User: What is the target?

Advisor: It is a pyruvate/ketoisovalerate oxidoreductase catalytic domain-containing protein from Thermodesulfobacteriota, possibly a single domain of it. The site consists mostly of strands and loops.

User: Here is the target sequence: MAHYEFLMAGTGGQGLVFCASFLAEAAIKDGKNVVQTQSYGISQRGGFISAEVLMDEEEILFQQAVKPNLIIALNEVVGTRYDNAVSPVVYDTSLMKPRQMKNWIGIPMTEIAHELGAPKSANLAGLGAAMALTGALPLEVLLGIAERKGKPDVAKINMEVIRRGAAAAEAARGGNR

And the starting 71-residue minibinder: MPSWLKTLRSILERKIEERRKDASILEVELVFAFKNGRVIPLPFRVDLGKLNPAEIREELEKFLEEAAKKH

Predicted starting complex, target first:
Amino acid sequence: MAHYEFLMAGTGGQGLVFCASFLAEAAIKDGKNVVQTQSYGISQRGGFISAEVLMDEEEILFQQAVKPNLIIALNEVVGTRYDNAVSPVVYDTSLMKPRQMKNWIGIPMTEIAHELGAPKSANLAGLGAAMALTGALPLEVLLGIAERKGKPDVAKINMEVIRRGAAAAEAARGGNR
Amino acid sequence: MPSWLKTLRSILERKIEERRKDASILEVELVFAFKNGRVIPLPFRVDLGKLNPAEIREELEKFLEEAAKKH
């Protein structure tokens, strides 16, 4: 399937727009048509933020009710919105209570980023996991985007965050046989 | 109507429906990036708390019309 849709959900300060832009840039580099959205539900100024990235080798057509190929849930506040989701969910076990549903895959995103000295890059571990689980883009394309961003030592750390996120997802999938 | 405008409409209609219950103001920033290098940024904003469904539909139609003229 050449069409992929990712939904990232969290709250302010978690870098969702940056994360979505990062994935969109990777998809553009890989030669896809891309739609990136970010939505803000403002009831009292602030709160829930969601971002989506759609990518397709062909023209992106929004012809039917579409459920995401993967949801990335970054905290408990927004995570409960997806407790009944049928789509696969990758969630940050550092910030969220364990889920037992089979379509939920726990990744210690914040812990990975913190251990590597990049606490603001937890969502990149989530992107690494997302690519490992879906195969939407080669991981090397995502790593190439990270390599171009920031000073060399920052870029190197972020590439490792991505790699460890992907490895954690592979391990979790292998354990869920 | 160009296909990207049909896609834009569908995305915004979904976002409006998703947010009607829990938002007073909906802001959606969209970027279409095509294989040929064309990039279309599209900021949309609507006051879901003050406008009735017919008024929300009018805002959406006006936005789509402006997007079509501009791009």

How do they meet?

Advisor: A binder strand pairs, backbone to backbone, with target residues Val34 through Ile42, while a binder helix lies against target Phe62 and Glu52. None of these binders has been made or tested, so all structures and binding effects are predictions. Each variant mutates the incumbent, the best binder so far, and is compared with it.

User: What does F32H+K35S do?

Advisor: Binder Phe32 rests on target Val35, while Lys35 contacts target Gly31, Lys32 and Asn33 and forms a salt bridge with Glu57. The variant is predicted to bind far worse. His32 makes a backbone hydrogen bond to target Val34, but Ser35 loses Glu57. Losing either the charge pair or the hydrophobic contact could be responsible.

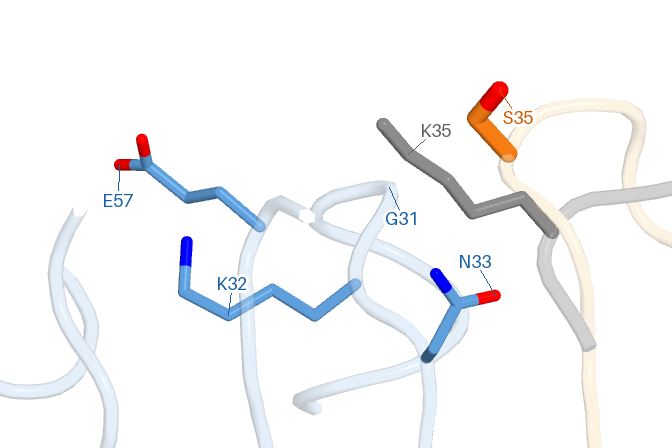
K35S beside target Gly31, Lys32, Asn33 and Glu57, with the old side chain gray, the new one orange and target residues blue. The close-ups each come from a single predicted structure, whose polar contacts are dashed; the discussion ignores those that don't recur across predictions.

User: And E27Y+F34A?

Advisor: Binder Glu27 pairs with target Tyr40, and Phe34 grazes target Asn33. This pair underperforms in silico. Tyr27 keeps the pairing and Ala34 meets target Ile28 and Val34, but the binder shifts, perhaps because removing a bulky ring reseats the strand.

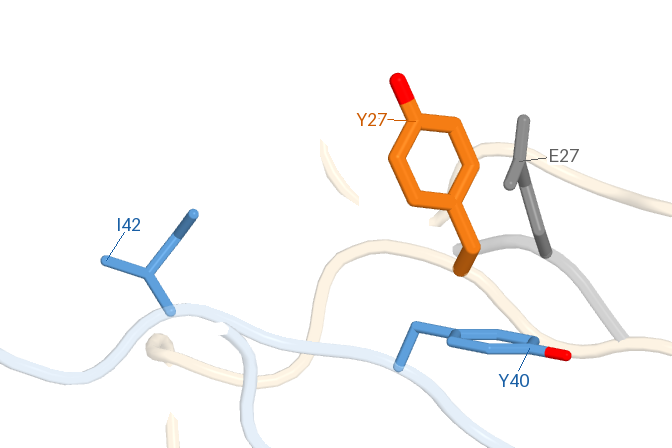
E27Y near target Tyr40 and Ile42.

User: What about V31I+F34L?

Advisor: Binder Val31 pairs with the backbone of target Gln36; Phe34 only brushes target Asn33. Predicted binding is much worse. Ile31 adds packing against Gln36, and Leu34 remains peripheral. Binder Ile11 and Arg14 leave target Phe62, but the contacts do not readily explain so large a drop.

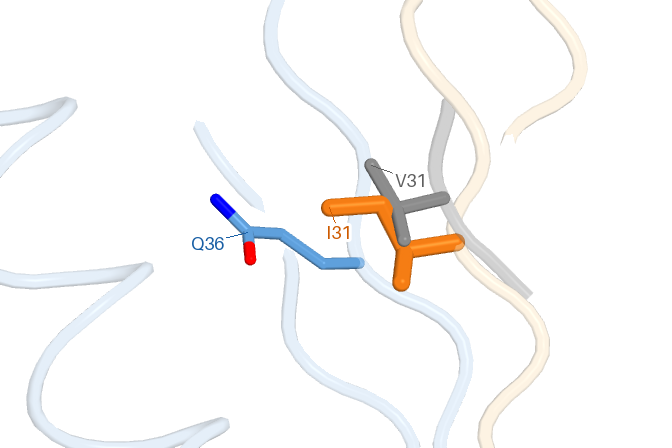
V31I beside target Gln36.

User: How does L30A+F32Y fare?

Advisor: Binder Leu30 and Phe32 lie against target Thr37 and Val35, respectively. The variant is predicted to bind worse. Tyr32 retains its contact, whereas Ala30 hardly reaches Thr37. Lost packing may be the cost, though the added hydroxyl could also matter.

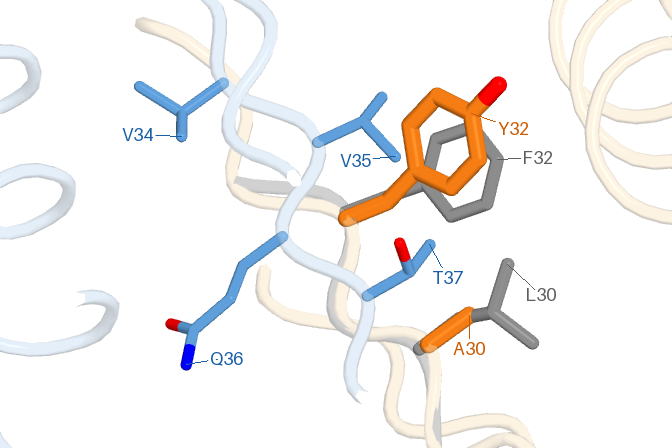
F32Y and L30A along target Val34 through Thr37.

User: What happens with L26K+V28A?

Advisor: Binder Leu26 skims target Tyr40, and Val28 skims target Gln38 and Ser39. In silico, the combination underperforms. Lys26 pairs with Tyr40 and touches target Gly41 as the binder moves. The original hydrophobic side chains may help hold the strand in place.

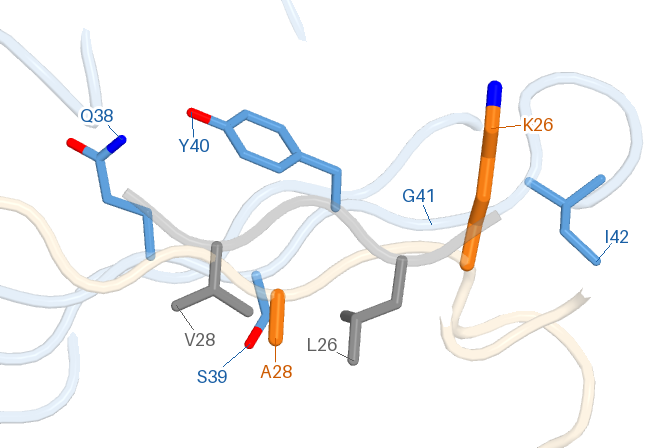
L26K and V28A along target Gln38 through Ile42.

User: And S10A+S24P?

Advisor: Binder Ser10 touches target Phe62, and Ser24 pairs with target Ile42. Predicted binding is about the same. Both contacts disappear, as does the packing of binder Ile11 and Arg14 on Phe62, suggesting these are dispensable here. The starting design remains the incumbent.

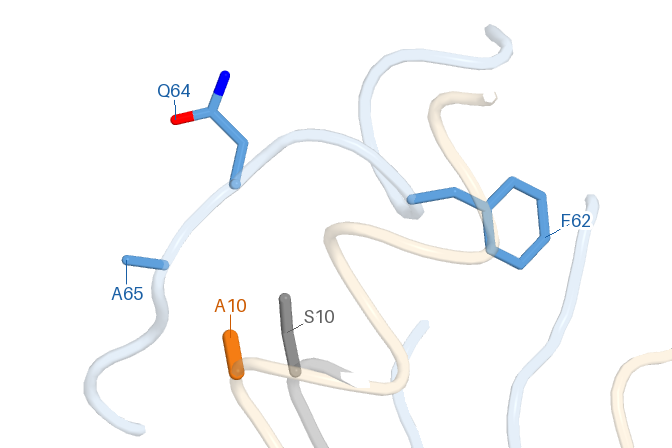
S10A near target Phe62, Gln64 and Ala65.

User: What does R19E+I25H do?

Advisor: Binder Arg19 rests on target Phe48, near the like-charged target Arg81; Ile25 pairs with target Ile42. The prediction hardly changes. Glu19 keeps the packing and forms a salt bridge with Arg81, while His25 preserves the pairing. The new charge pair may only repay the cost of shedding water.

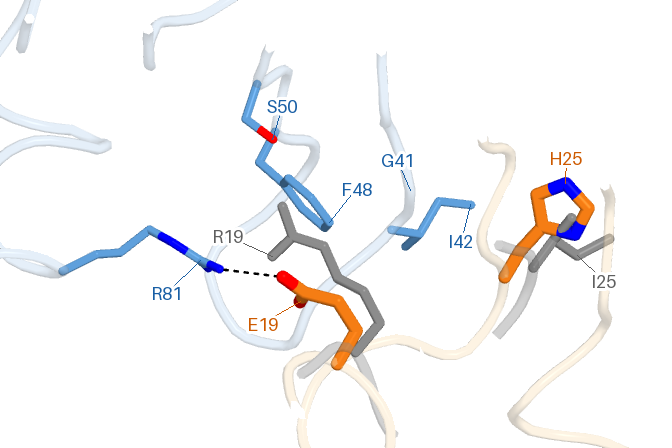
R19E and I25H near target Ile42, Phe48 and Arg81.

User: What about I25L+L30M?

Advisor: Binder Ile25 bonds to the backbone of target Ile42, and Leu30 covers target Thr37. The variant ties with the incumbent in silico. Leu25 loses its bond, while Met30 still covers Thr37, plausibly because methionine resembles leucine in size and hydrophobicity.

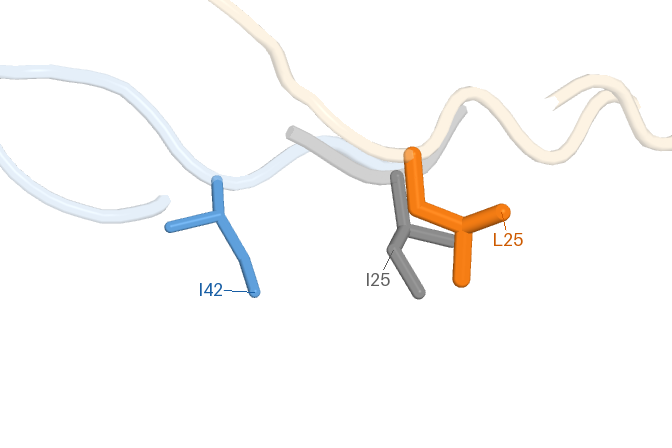
I25L beside target Ile42.

User: How does R19Y+A33T fare?

Advisor: Binder Arg19 sits by target Phe48 and Arg81; Ala33 touches target Ile28 and pairs with Val34. This variant outperforms in silico and becomes the incumbent. Tyr19 packs against target Ser39, Gly41 and Phe48, hydrogen bonding to Ser50 and the backbones of Ser39 and Phe48. Thr33 keeps alanine's contacts. Tyrosine seems the likelier contributor, replacing a repelled charge with a ring and hydroxyl suited to this partly polar patch, but neither mutation is isolated.

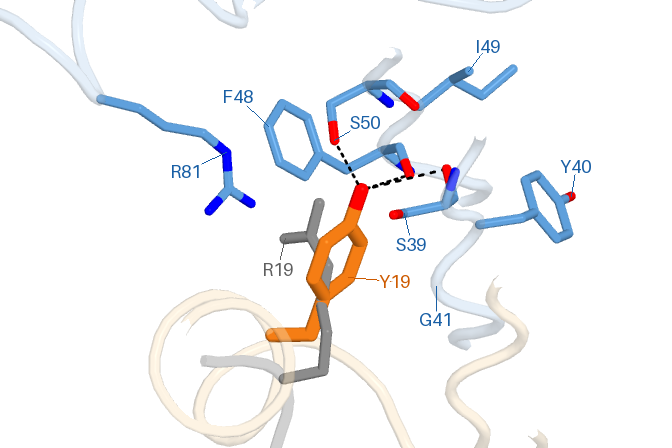
R19Y among target Ser39, Gly41, Phe48, Ser50 and Arg81.

User: And S3I+S24D?

Advisor: In the incumbent, binder Ser3 only grazes target Glu59 and Ile60, while Ser24 bonds to target Ile42 through both backbone and side chain. The pair is predicted to bind better, and both mutations carry forward. Ile3 lies against target Glu59 and Leu61; Asp24 keeps just the backbone pairing. Added hydrophobic contact is a plausible cause, although aspartate may contribute.

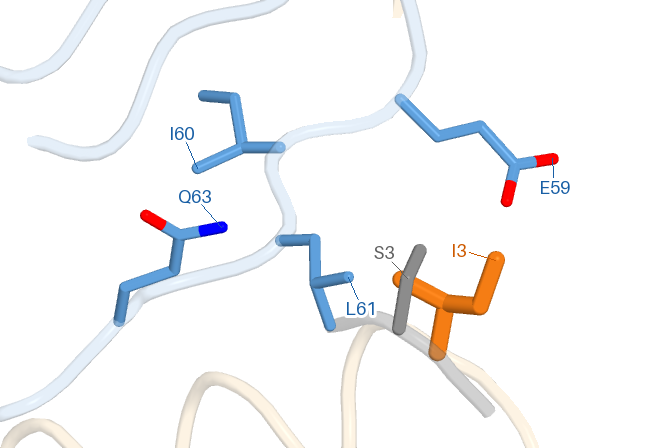
S3I near target Glu59, Ile60, Leu61 and Gln63.

User: What happens with E29G+L30I?

Advisor: Binder Glu29 pairs with and leans on target Gln38, while Leu30 contacts target Thr37. Predicted binding stays level, so neither mutation is kept. Gly29 retains the backbone bond and Ile30 the packing, suggesting the glutamate side chain adds little.

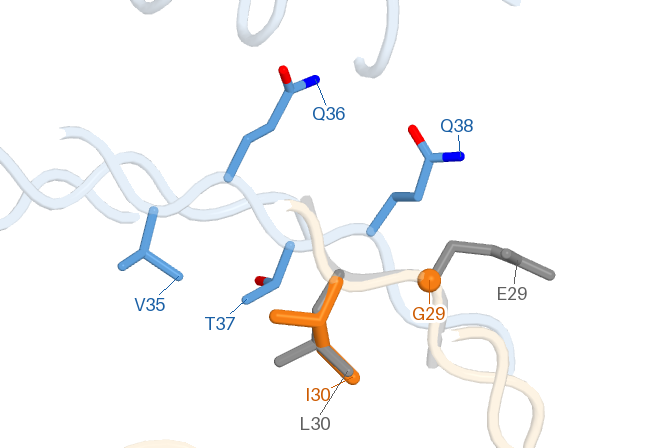
E29G and L30I along target Val35 through Gln38.

User: What about K15L+E29G?

Advisor: Binder Lys15 touches target Ser39, hydrogen bonds to Ser50 and forms a salt bridge with Glu52; Glu29 lies on target Gln38. The variant underperforms in silico. Leu15 keeps only the Ser39 contact, and Gly29 only its backbone bond. Since the previous variant tolerates E29G, losing lysine's polar interactions is the likely cause.

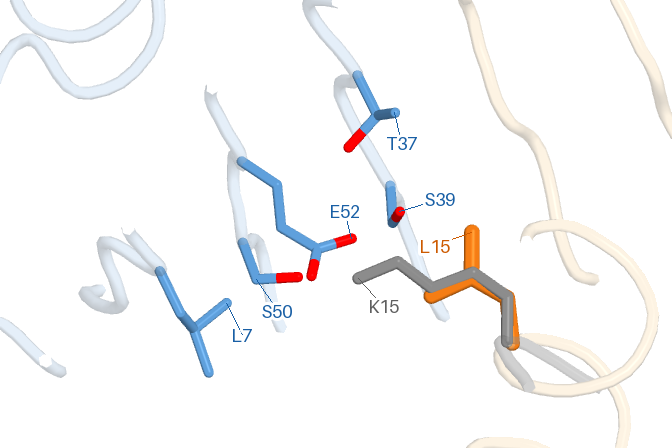
K15L near target Ser39, Ser50 and Glu52.

User: And I11V+E27F?

Advisor: Binder Ile11 contacts target Phe62, and Glu27 lies along target Tyr40. Together the mutations are predicted to make binding worse. Val11 loses Phe62, while Phe27 keeps Tyr40 and adds target Ile42. Both variants with a ring at position 27 fall behind, hinting that glutamate suits it better, though each carries another mutation.

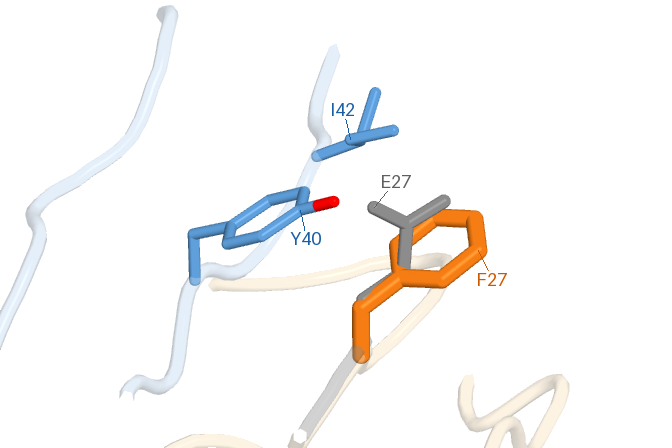
E27F beside target Tyr40 and Ile42.

User: What does L8A+L30I do?

Advisor: Binder Leu8 has no lasting target contact, and Leu30 rests on target Thr37. There is little predicted difference. Ala8 also stays off the target, and Ile30 now only brushes Thr37, so close packing there may be optional.

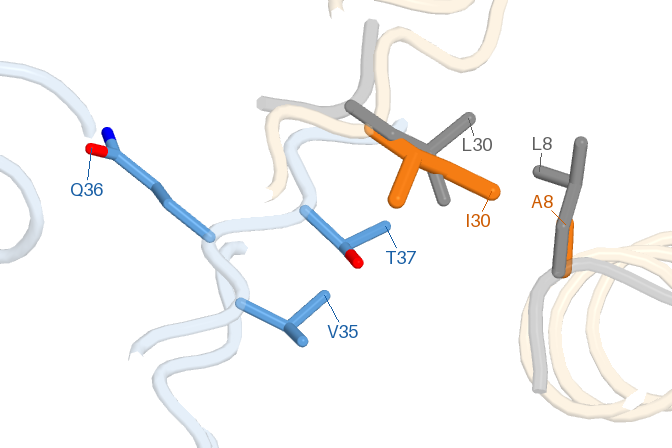
L30I and L8A, shown with target Val35, Gln36 and Thr37.

User: How does E29N+T33A fare?

Advisor: Binder Glu29 pairs with target Gln38; Thr33 meets target Ile28 and Val34. The variant matches the incumbent in silico and is not adopted. Asn29 keeps the backbone bond, and Ala33 keeps threonine's contacts. This reversal supports Tyr19 as the source of the earlier gain.

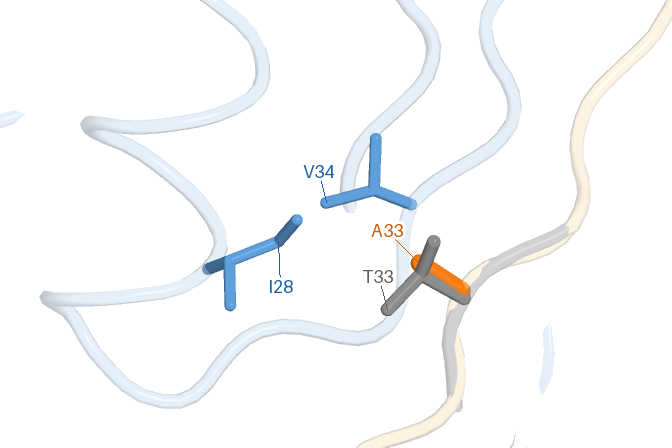
T33A beside target Ile28 and Val34.

User: What about D24L+L26W?

Advisor: Binder Asp24 pairs with target Ile42, and Leu26 lightly touches target Tyr40. Predicted binding is worse. Leu24 keeps the pairing, Trp26 gains little contact, and binder Ile25 stops packing against Ile42. The bulky ring may disturb the strand, or the lost charge may matter.

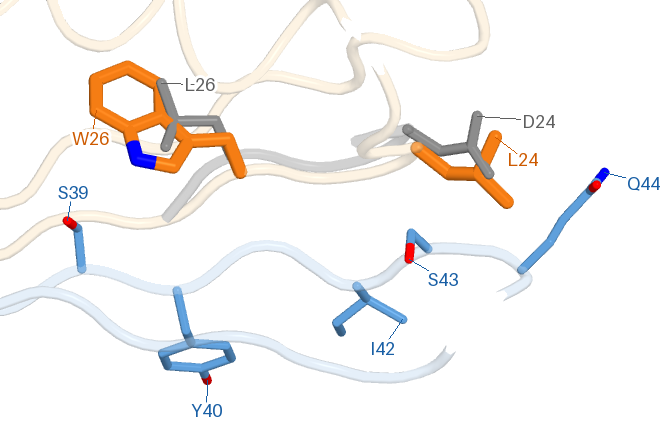
D24L and L26W near target Ser39, Tyr40 and Ile42.

User: And L30Y+K35T?

Advisor: Binder Leu30 touches target Thr37, while Lys35 engages target Gly31, Asn33 and Glu57. This variant underperforms in silico by a wide margin. Tyr30 still covers Thr37, but Thr35 merely grazes Asn33. Both variants lacking Lys35 drop sharply, suggesting its reach and charge matter, though neither changes it alone.

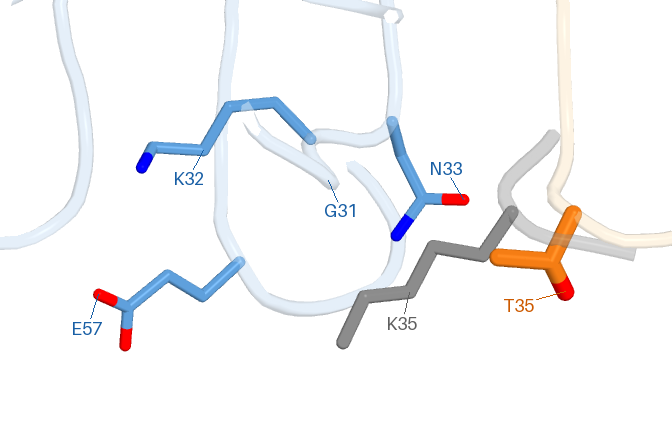
K35T beside target Gly31, Lys32, Asn33 and Glu57.

User: Which design is best overall?

Advisor: The incumbent carrying S3I+R19Y+S24D+A33T is predicted to bind better than the start, with a confidently modelled interface.

Its sequence is: MPIWLKTLRSILERKIEEYRKDADILEVELVFTFKNGRVIPLPFRVDLGKLNPAEIREELEKFLEEAAKKH

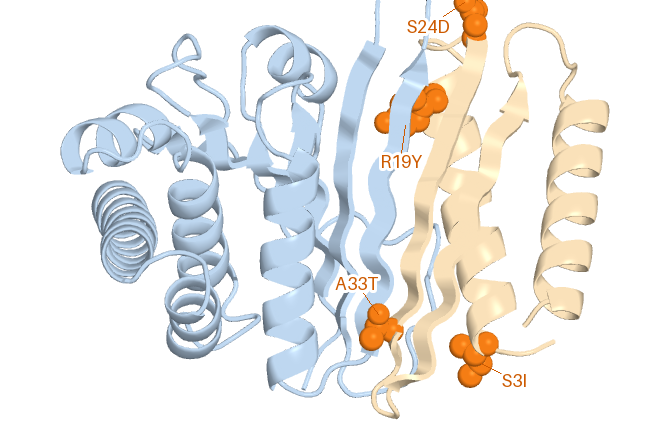
The final complex, with the target pale blue, the binder pale orange and side chains that differ from the start as orange spheres.

User: What does this target want from a binder?

Advisor: The predictions favor a strand paired along target Val34 through Ile42, supported by long, positive side chains: binder Lys15 facing target Glu52, and binder Lys35 facing target Glu57. They also favor tyrosine at binder position 19, against target Phe48 and Ser50, and a hydrophobic Ile3 against target Leu61, together with binder Asp24.

Binder position 29 appears permissive because it pairs through its backbone, position 33 accepts alanine or threonine, and position 30 accepts medium-sized hydrophobic residues. The predictions discourage replacing either lysine, placing a ring at binder position 27, or changing binder Leu26, Phe32 or Phe34, even where target contact is slight. Because the mutations come in pairs, these preferences remain inferences.